Researcher: The target is an OsmC/Ohr family protein from Enterococcus, with this sequence: MELISSEKGFELVHQSGNWVLKKEIGFSPVEMLVASIGACGAYVYEKILTNSHIDFTIEKVDISYERTEEKQAKPLSSVAITFSIKVAEEKQGKAERALKLIGNNCPVIQSLDPEITVVENVIFV

The starting design is a 63-residue minibinder: GQHISEAEIEAISRMTVVKLRENYPVPPDEDDIEITIAFFAPQVTDPAIKRRIFLRVKARVGL

This is the structural model for those sequences.
Amino acid sequence: MELISSEKGFELVHQSGNWVLKKEIGFSPVEMLVASIGACGAYVYEKILTNSHIDFTIEKVDISYERTEEKQAKPLSSVAITFSIKVAEEKQGKAERALKLIGNNCPVIQSLDPEITVVENVIFV
Amino acid sequence: GQHISEAEIEAISRMTVVKLRENYPVPPDEDDIEITIAFFAPQVTDPAIKRRIFLRVKARVGL
């Protein structure tokens, strides 16, 4: 894994195209951390639902986050992941209960400082 | 049906109780048990064997 420097900022080298790690042209380093939390959560949620034989379509994943002002570096303090999914009405209760398996089974979430709050929500569309 | 030994069914049931308690509040509901079996024991495909594991777990967690 390699970063290079360009006029756009630092870029993560990838054969399908480099990723610019600078806000507005691409995503900032904090935004990339938040995106990795959301994506890991989403893949784990898909696996849980698949294993429970719940048919689903994830329409989108909304991710919001906060940074604390208590430290000069303003580290990540909380992340909220909201899944908007299509699930048959009779399976929606179980799909909601499945959210509780995400945190302990997501390697990205488990790698975080435990003071960082991560919550998962679902909206049935 | 699927062939899973009595010893393996017992081992899966005990592991499921551990995983259930790690991930869900007490008392769990029946959906929590089913989701946990499906995620941590995906090799169990026979509904009768799933039912046996489910009933053992349910008894151990006081449902």

How does it sit on the target?

Modeller: All the structures and outcomes here are computed predictions, and none is a measurement. The binder's second helix supplies much of the interface. Its I35 lies against K94, R97, A98 and L101 on a target helix, while D31 touches the target's K94. Further along, A38 meets target N51, F39 reaches target K47, I48, L101 and N105, and F40 also rests on N105, in a target loop. The binder's D29 and D32 form salt bridges with target R97, and E34 forms one with target K94.

From the binder's first helix, N23 touches target L101 and N104, and both N23 and the backbone of E22 hydrogen bond to N104. In the following loop, Y24 lies against target R97, K100 and L101 and hydrogen bonds to the backbone of R97.

Researcher: What does F to S at position 40 of the binder do?

Modeller: Predicted affinity decreases sharply. Phenylalanine offers target N105 a broad ring to rest against, whereas serine is small and polar. Losing that surface may be the cause, but this candidate cannot be placed reliably on the target, so its contacts are uncertain.

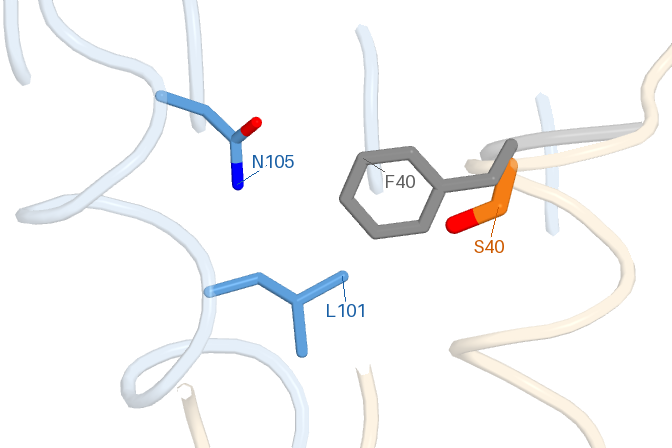
F to S at position 40, with the old side chain in gray, the new one in orange, and target residues L101 and N105 in blue. Dashes in these pictures mark polar contacts in a single prediction; the description keeps to bonds found in a majority of the models.

Researcher: And K to Y at position 50, in the third helix?

Modeller: Predicted binding is essentially unchanged. The lysine only grazes target H53, and the tyrosine finds no lasting partner, which suggests that the position is peripheral. The starting design remains the running best.

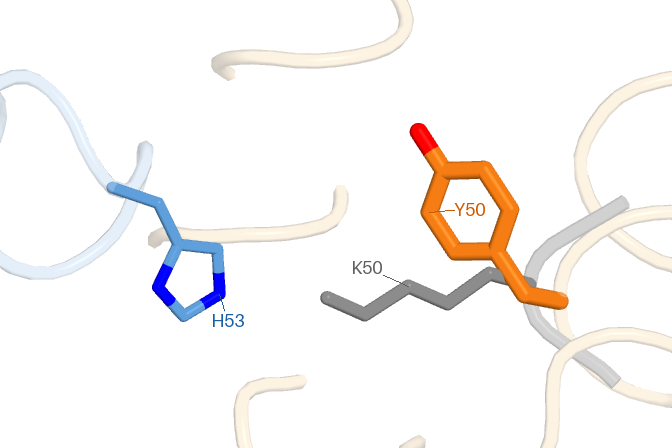
K to Y at position 50, with target H53.

Researcher: What about I to L at position 35?

Modeller: Predicted affinity increases, and this candidate becomes the running best. Leucine keeps the contacts with target K94, R97 and A98, although both this position and the binder's F39 lose touch with target L101. Leucine is the same size as isoleucine but branches further from the backbone, which generally suits a helix. That may help, since the contacts alone do not explain the gain.

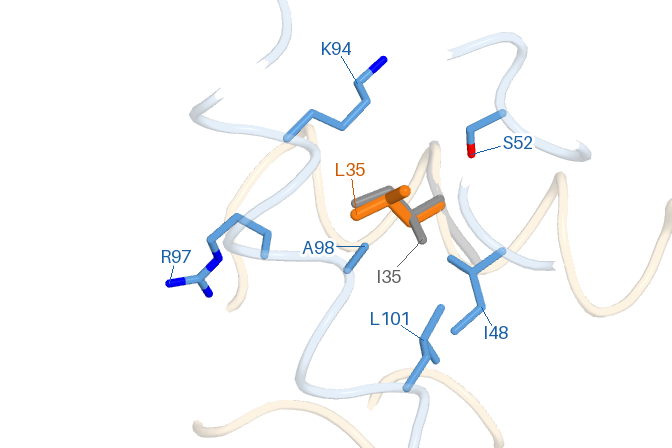
I to L at position 35, with target residues including K94, R97, A98 and L101.

Researcher: With L35 in place, how does F to L at position 40 fare?

Modeller: Predicted binding is greatly reduced. Leucine is hydrophobic too, but it does not maintain the phenylalanine's contact with target N105. The position seems to need the reach or flat face of a ring.

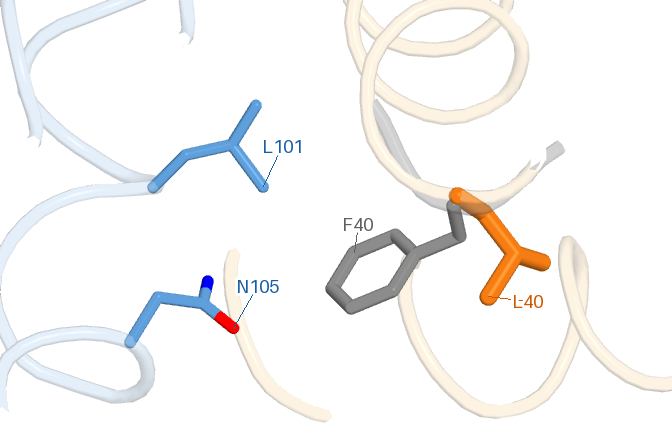
F to L at position 40, with target L101 and N105.

Researcher: What happens with Y to W at position 24?

Modeller: There is a large decrease in predicted affinity. Tryptophan still lies against target K100 and L101, but loses both the packing against R97 and the hydrogen bond to its backbone. A new hydrogen bond from binder N23 to target N105 does not compensate. The bulkier ring, lacking tyrosine's hydroxyl, probably cannot put a donor in the same place.

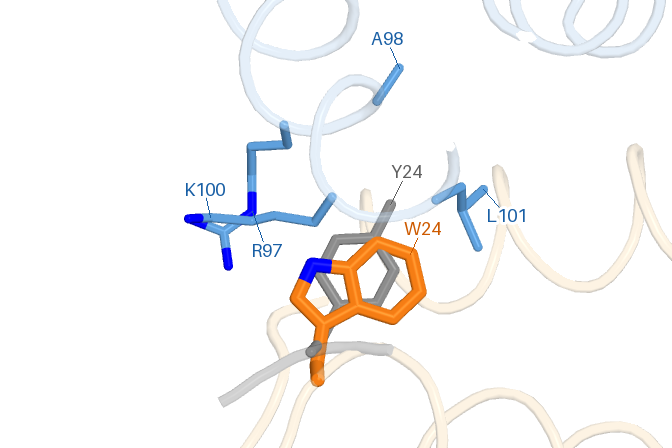
Y to W at position 24, with target R97, A98, K100 and L101.

Researcher: And D to E at position 32?

Modeller: Predicted binding is reduced. Glutamate keeps the salt bridge to target R97 and also packs against it, as the binder's D29 now does, while binder Y24 stops doing so. The extra methylene may shift the arginine away from the tyrosine ring, even though the charge is preserved.

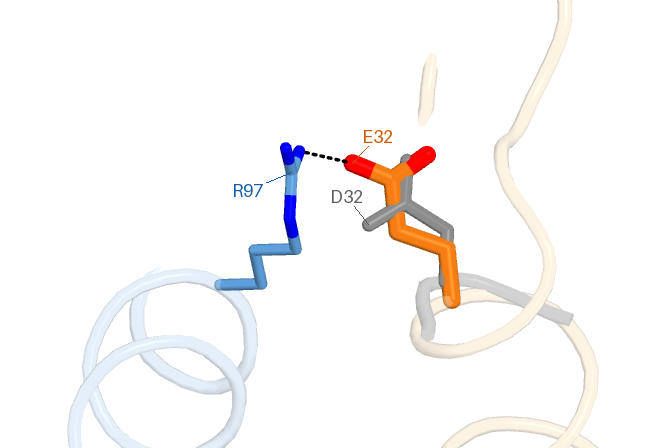
D to E at position 32, with target R97.

Researcher: How does L to W at position 35 compare?

Modeller: Predicted affinity decreases steeply, so L35 stays. Leucine fits against target K94, R97 and A98, whereas the tryptophan candidate has no dependable modelled arrangement. Its double ring may simply be too large for this spot between the helices.

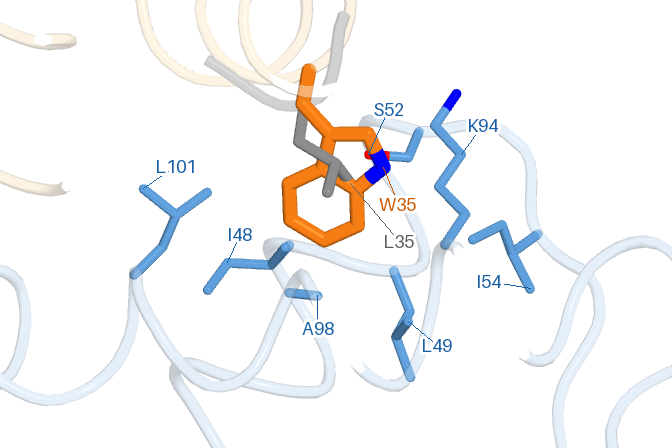
L to W at position 35, with target residues including I48, S52, K94, A98 and L101.

Researcher: What does Y to K at position 24 give?

Modeller: A large reduction in predicted binding. Lysine holds none of the tyrosine's contacts with target R97, K100 and L101, though the binder's D29 gains some packing against R97. With the ring and hydroxyl gone, the new positive charge may also be repelled by the target's arginine and lysine.

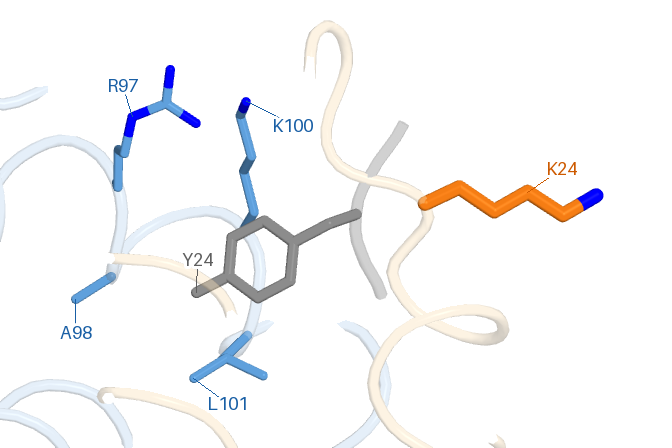
Y to K at position 24, with target R97, A98, K100 and L101.

Researcher: And F to M at position 40?

Modeller: Predicted affinity decreases, though less than with leucine. Methionine also fails to hold the contact with target N105, while the binder's D29 and D32 gain packing against target R97. A long, flexible side chain appears to be an incomplete substitute for the ring.

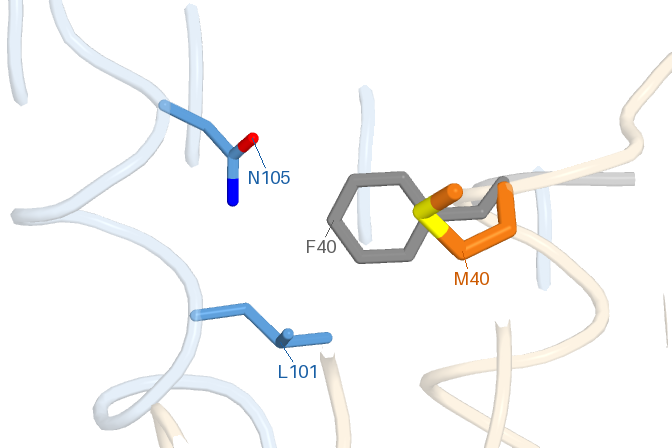
F to M at position 40, with target L101 and N105.

Researcher: What about its neighbour, F to H at position 39?

Modeller: Predicted binding is much reduced. Histidine retains target K47 and I48 but loses N105, and the binder's Y24 no longer lies against target R97. A smaller, more polar ring is probably a poorer cover for the target's I48 and the hydrocarbon part of K47.

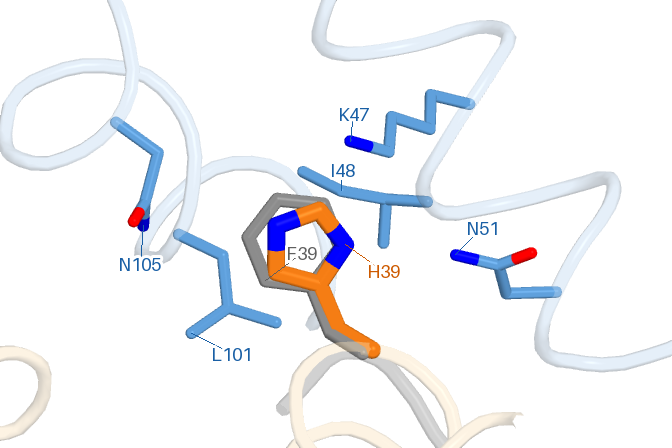
F to H at position 39, with target K47, I48, N51, L101 and N105.

Researcher: How does D to Q at position 32 fare?

Modeller: Predicted affinity decreases greatly. Neutral glutamine touches target R97 but cannot form the salt bridge. Binder Y24 again loses its packing on that arginine, while binder N23 gains a hydrogen bond to target N105. Glutamate has a similar length and costs less, which suggests that the negative charge itself matters.

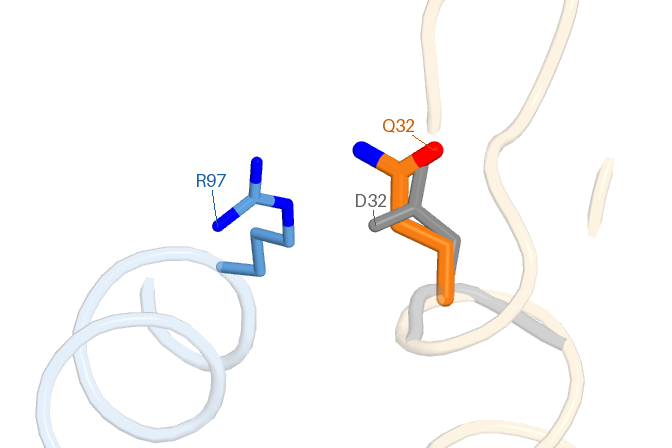
D to Q at position 32, with target R97.

Researcher: And F to I at position 39?

Modeller: Predicted binding is strongly reduced. Isoleucine keeps target K47, I48 and N105 and adds L101. Elsewhere, binder D29 and D32 gain packing on target R97, and the backbone of binder A38 bonds to target N51, but binder E22 loses its backbone hydrogen bond to target N104. These contacts do not readily explain so large a drop. Replacing a flat ring with a branched side chain may change how the binder sits.

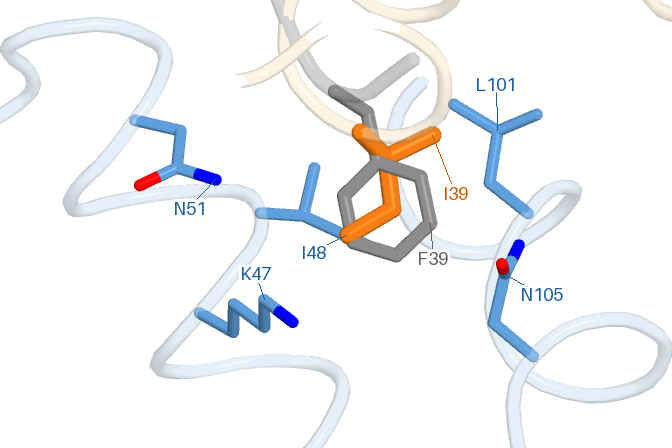
F to I at position 39, with target K47, I48, N51, L101 and N105.

Researcher: What happens with A to D at position 38 together with F to Y at position 40?

Modeller: Predicted binding is improved, and both mutations join L35 in the running best. Where alanine touched only target N51, aspartate also reaches S52 and hydrogen bonds to it. Tyrosine preserves the ring's contact with target N105 and adds a hydrogen bond there. Each gives a polar target residue a partner, but because they arrive together, neither can be credited alone.

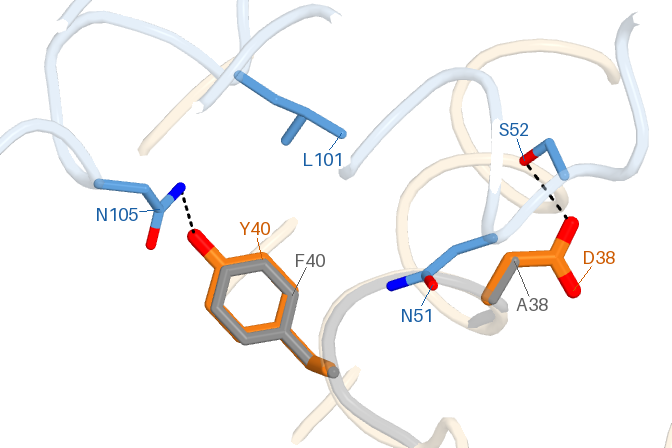
A to D at position 38 and F to Y at position 40, with target N51, S52, L101 and N105.

Researcher: From there, what does D to G at position 38 do?

Modeller: Predicted affinity decreases, so D38 is kept. Glycine loses target S52 altogether and only brushes N51. That is consistent with a useful role for aspartate, although glycine also tends to destabilize helices, so it does not settle which of the paired mutations mattered more.

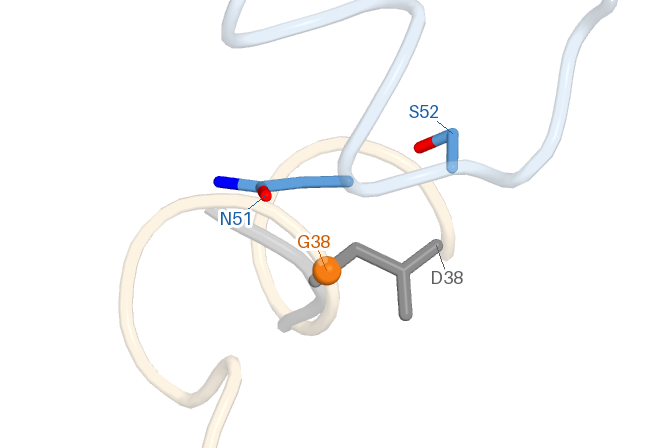
D to G at position 38, with target N51 and S52.

Researcher: What about D to I at position 29, in the loop before the second helix?

Modeller: Predicted affinity increases, and I29 is carried into the running best. The salt bridge to target R97 gives way to packing against the same residue. Arginine has a hydrocarbon stem as well as a charged tip, and with binder D32 already pairing with the charge, a nonpolar neighbour may be worth more than a second acid.

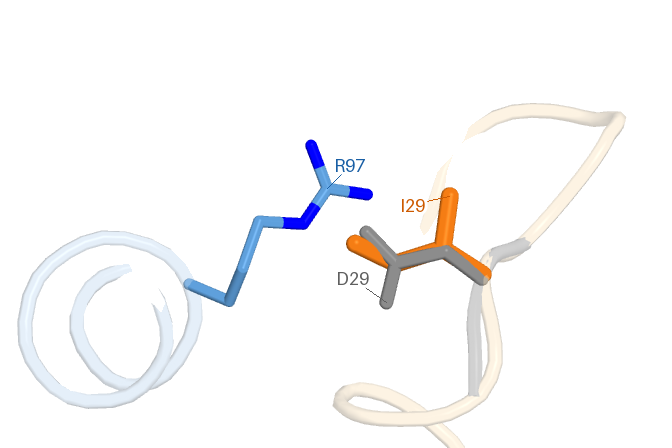
D to I at position 29, with target R97.

Researcher: And D to M at position 32?

Modeller: This candidate's predicted binding is severely reduced. Methionine lies against target R97, K100 and L101, but its position's salt bridge is gone. Binder Y24 also loses its hydrogen bond and its packing on target R97 and L101. Binder D31 picks up contact and a salt bridge with R97, and binder N23 gains contact with target N104, without making up the difference. Methionine may be intruding on the tyrosine's space as well as removing a useful charge.

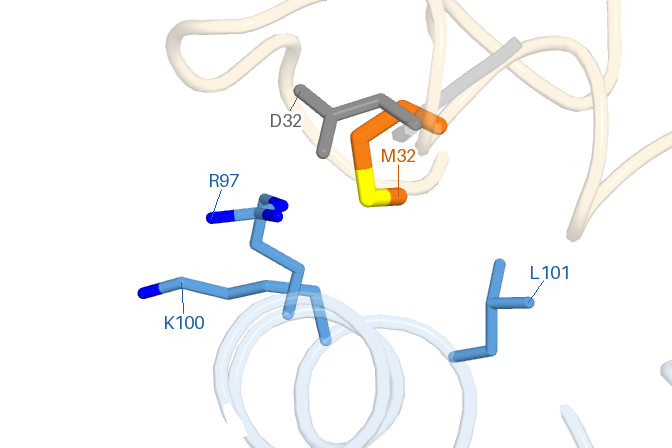
D to M at position 32, with target R97, K100 and L101.

Researcher: How does I to L at position 4 compare?

Modeller: Predicted affinity stays about the same, and the running best keeps I4. This position is in a loop near the binder's N terminus, where neither side chain makes lasting contact with the target.

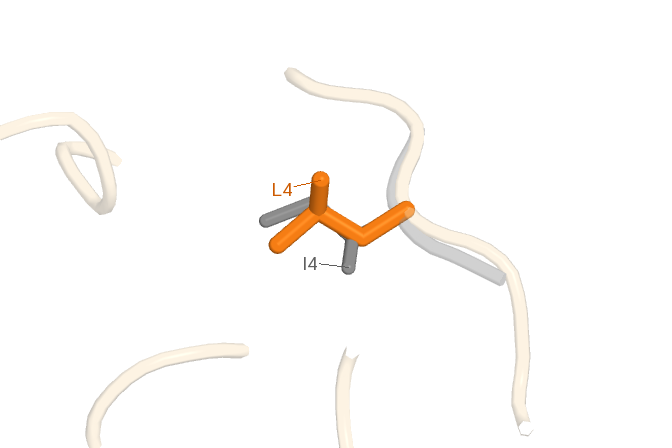
I to L at position 4, with no target residue near enough to be drawn.

Researcher: What does Y to D at position 24 do?

Modeller: Predicted binding is reduced, so Y24 stays. Aspartate forms salt bridges with target R97 and K100 and still touches K100, while binder F39 regains target L101. However, position 24 loses its hydrogen bond to the target backbone and its packing on R97 and L101. A complementary charge seems to replace only part of what tyrosine provides.

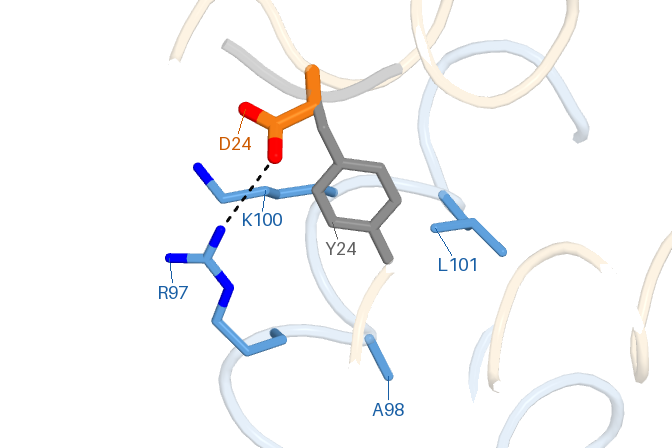
Y to D at position 24, with target R97, A98, K100 and L101.

Researcher: Which candidate is best overall?

Modeller: The one combining D to I at position 29, I to L at position 35, A to D at position 38 and F to Y at position 40. Its predicted binding is greatly improved over the start, and its interface is modelled with confidence.

Its sequence is: GQHISEAEIEAISRMTVVKLRENYPVPPIEDDIELTIDFYAPQVTDPAIKRRIFLRVKARVGL

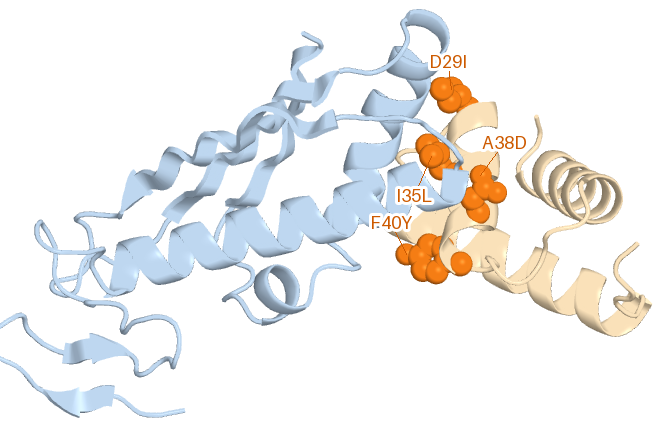
The whole final complex, with the target in pale blue, the binder in pale orange and the side chains that differ from the start as orange spheres.

Researcher: So what does this target want from a binder?

Modeller: Around the target's R97, the predictions favor a division of labour among binder residues: tyrosine at 24 for packing and a hydrogen bond to the target backbone, a short acid at 32 for the salt bridge, and nonpolar isoleucine at 29. Leucine at 35 suits the same target helix. Further along the binder, they favor phenylalanine at 39 against target K47, I48 and N105, and the pair of aspartate at 38 and tyrosine at 40, which hydrogen bond to target S52 and N105 respectively. The binder's E22, N23, D31 and E34 also make contacts, but no candidate tests them.

The predictions argue against lengthening or neutralizing the acid at 32, putting tryptophan at 35 or glycine at 38, and giving up the six-membered aromatic side chains at 24, 39 and 40. Tryptophan at 24 and histidine at 39 are poor substitutes despite being aromatic, so each position appears to need a particular shape as well as suitable chemistry.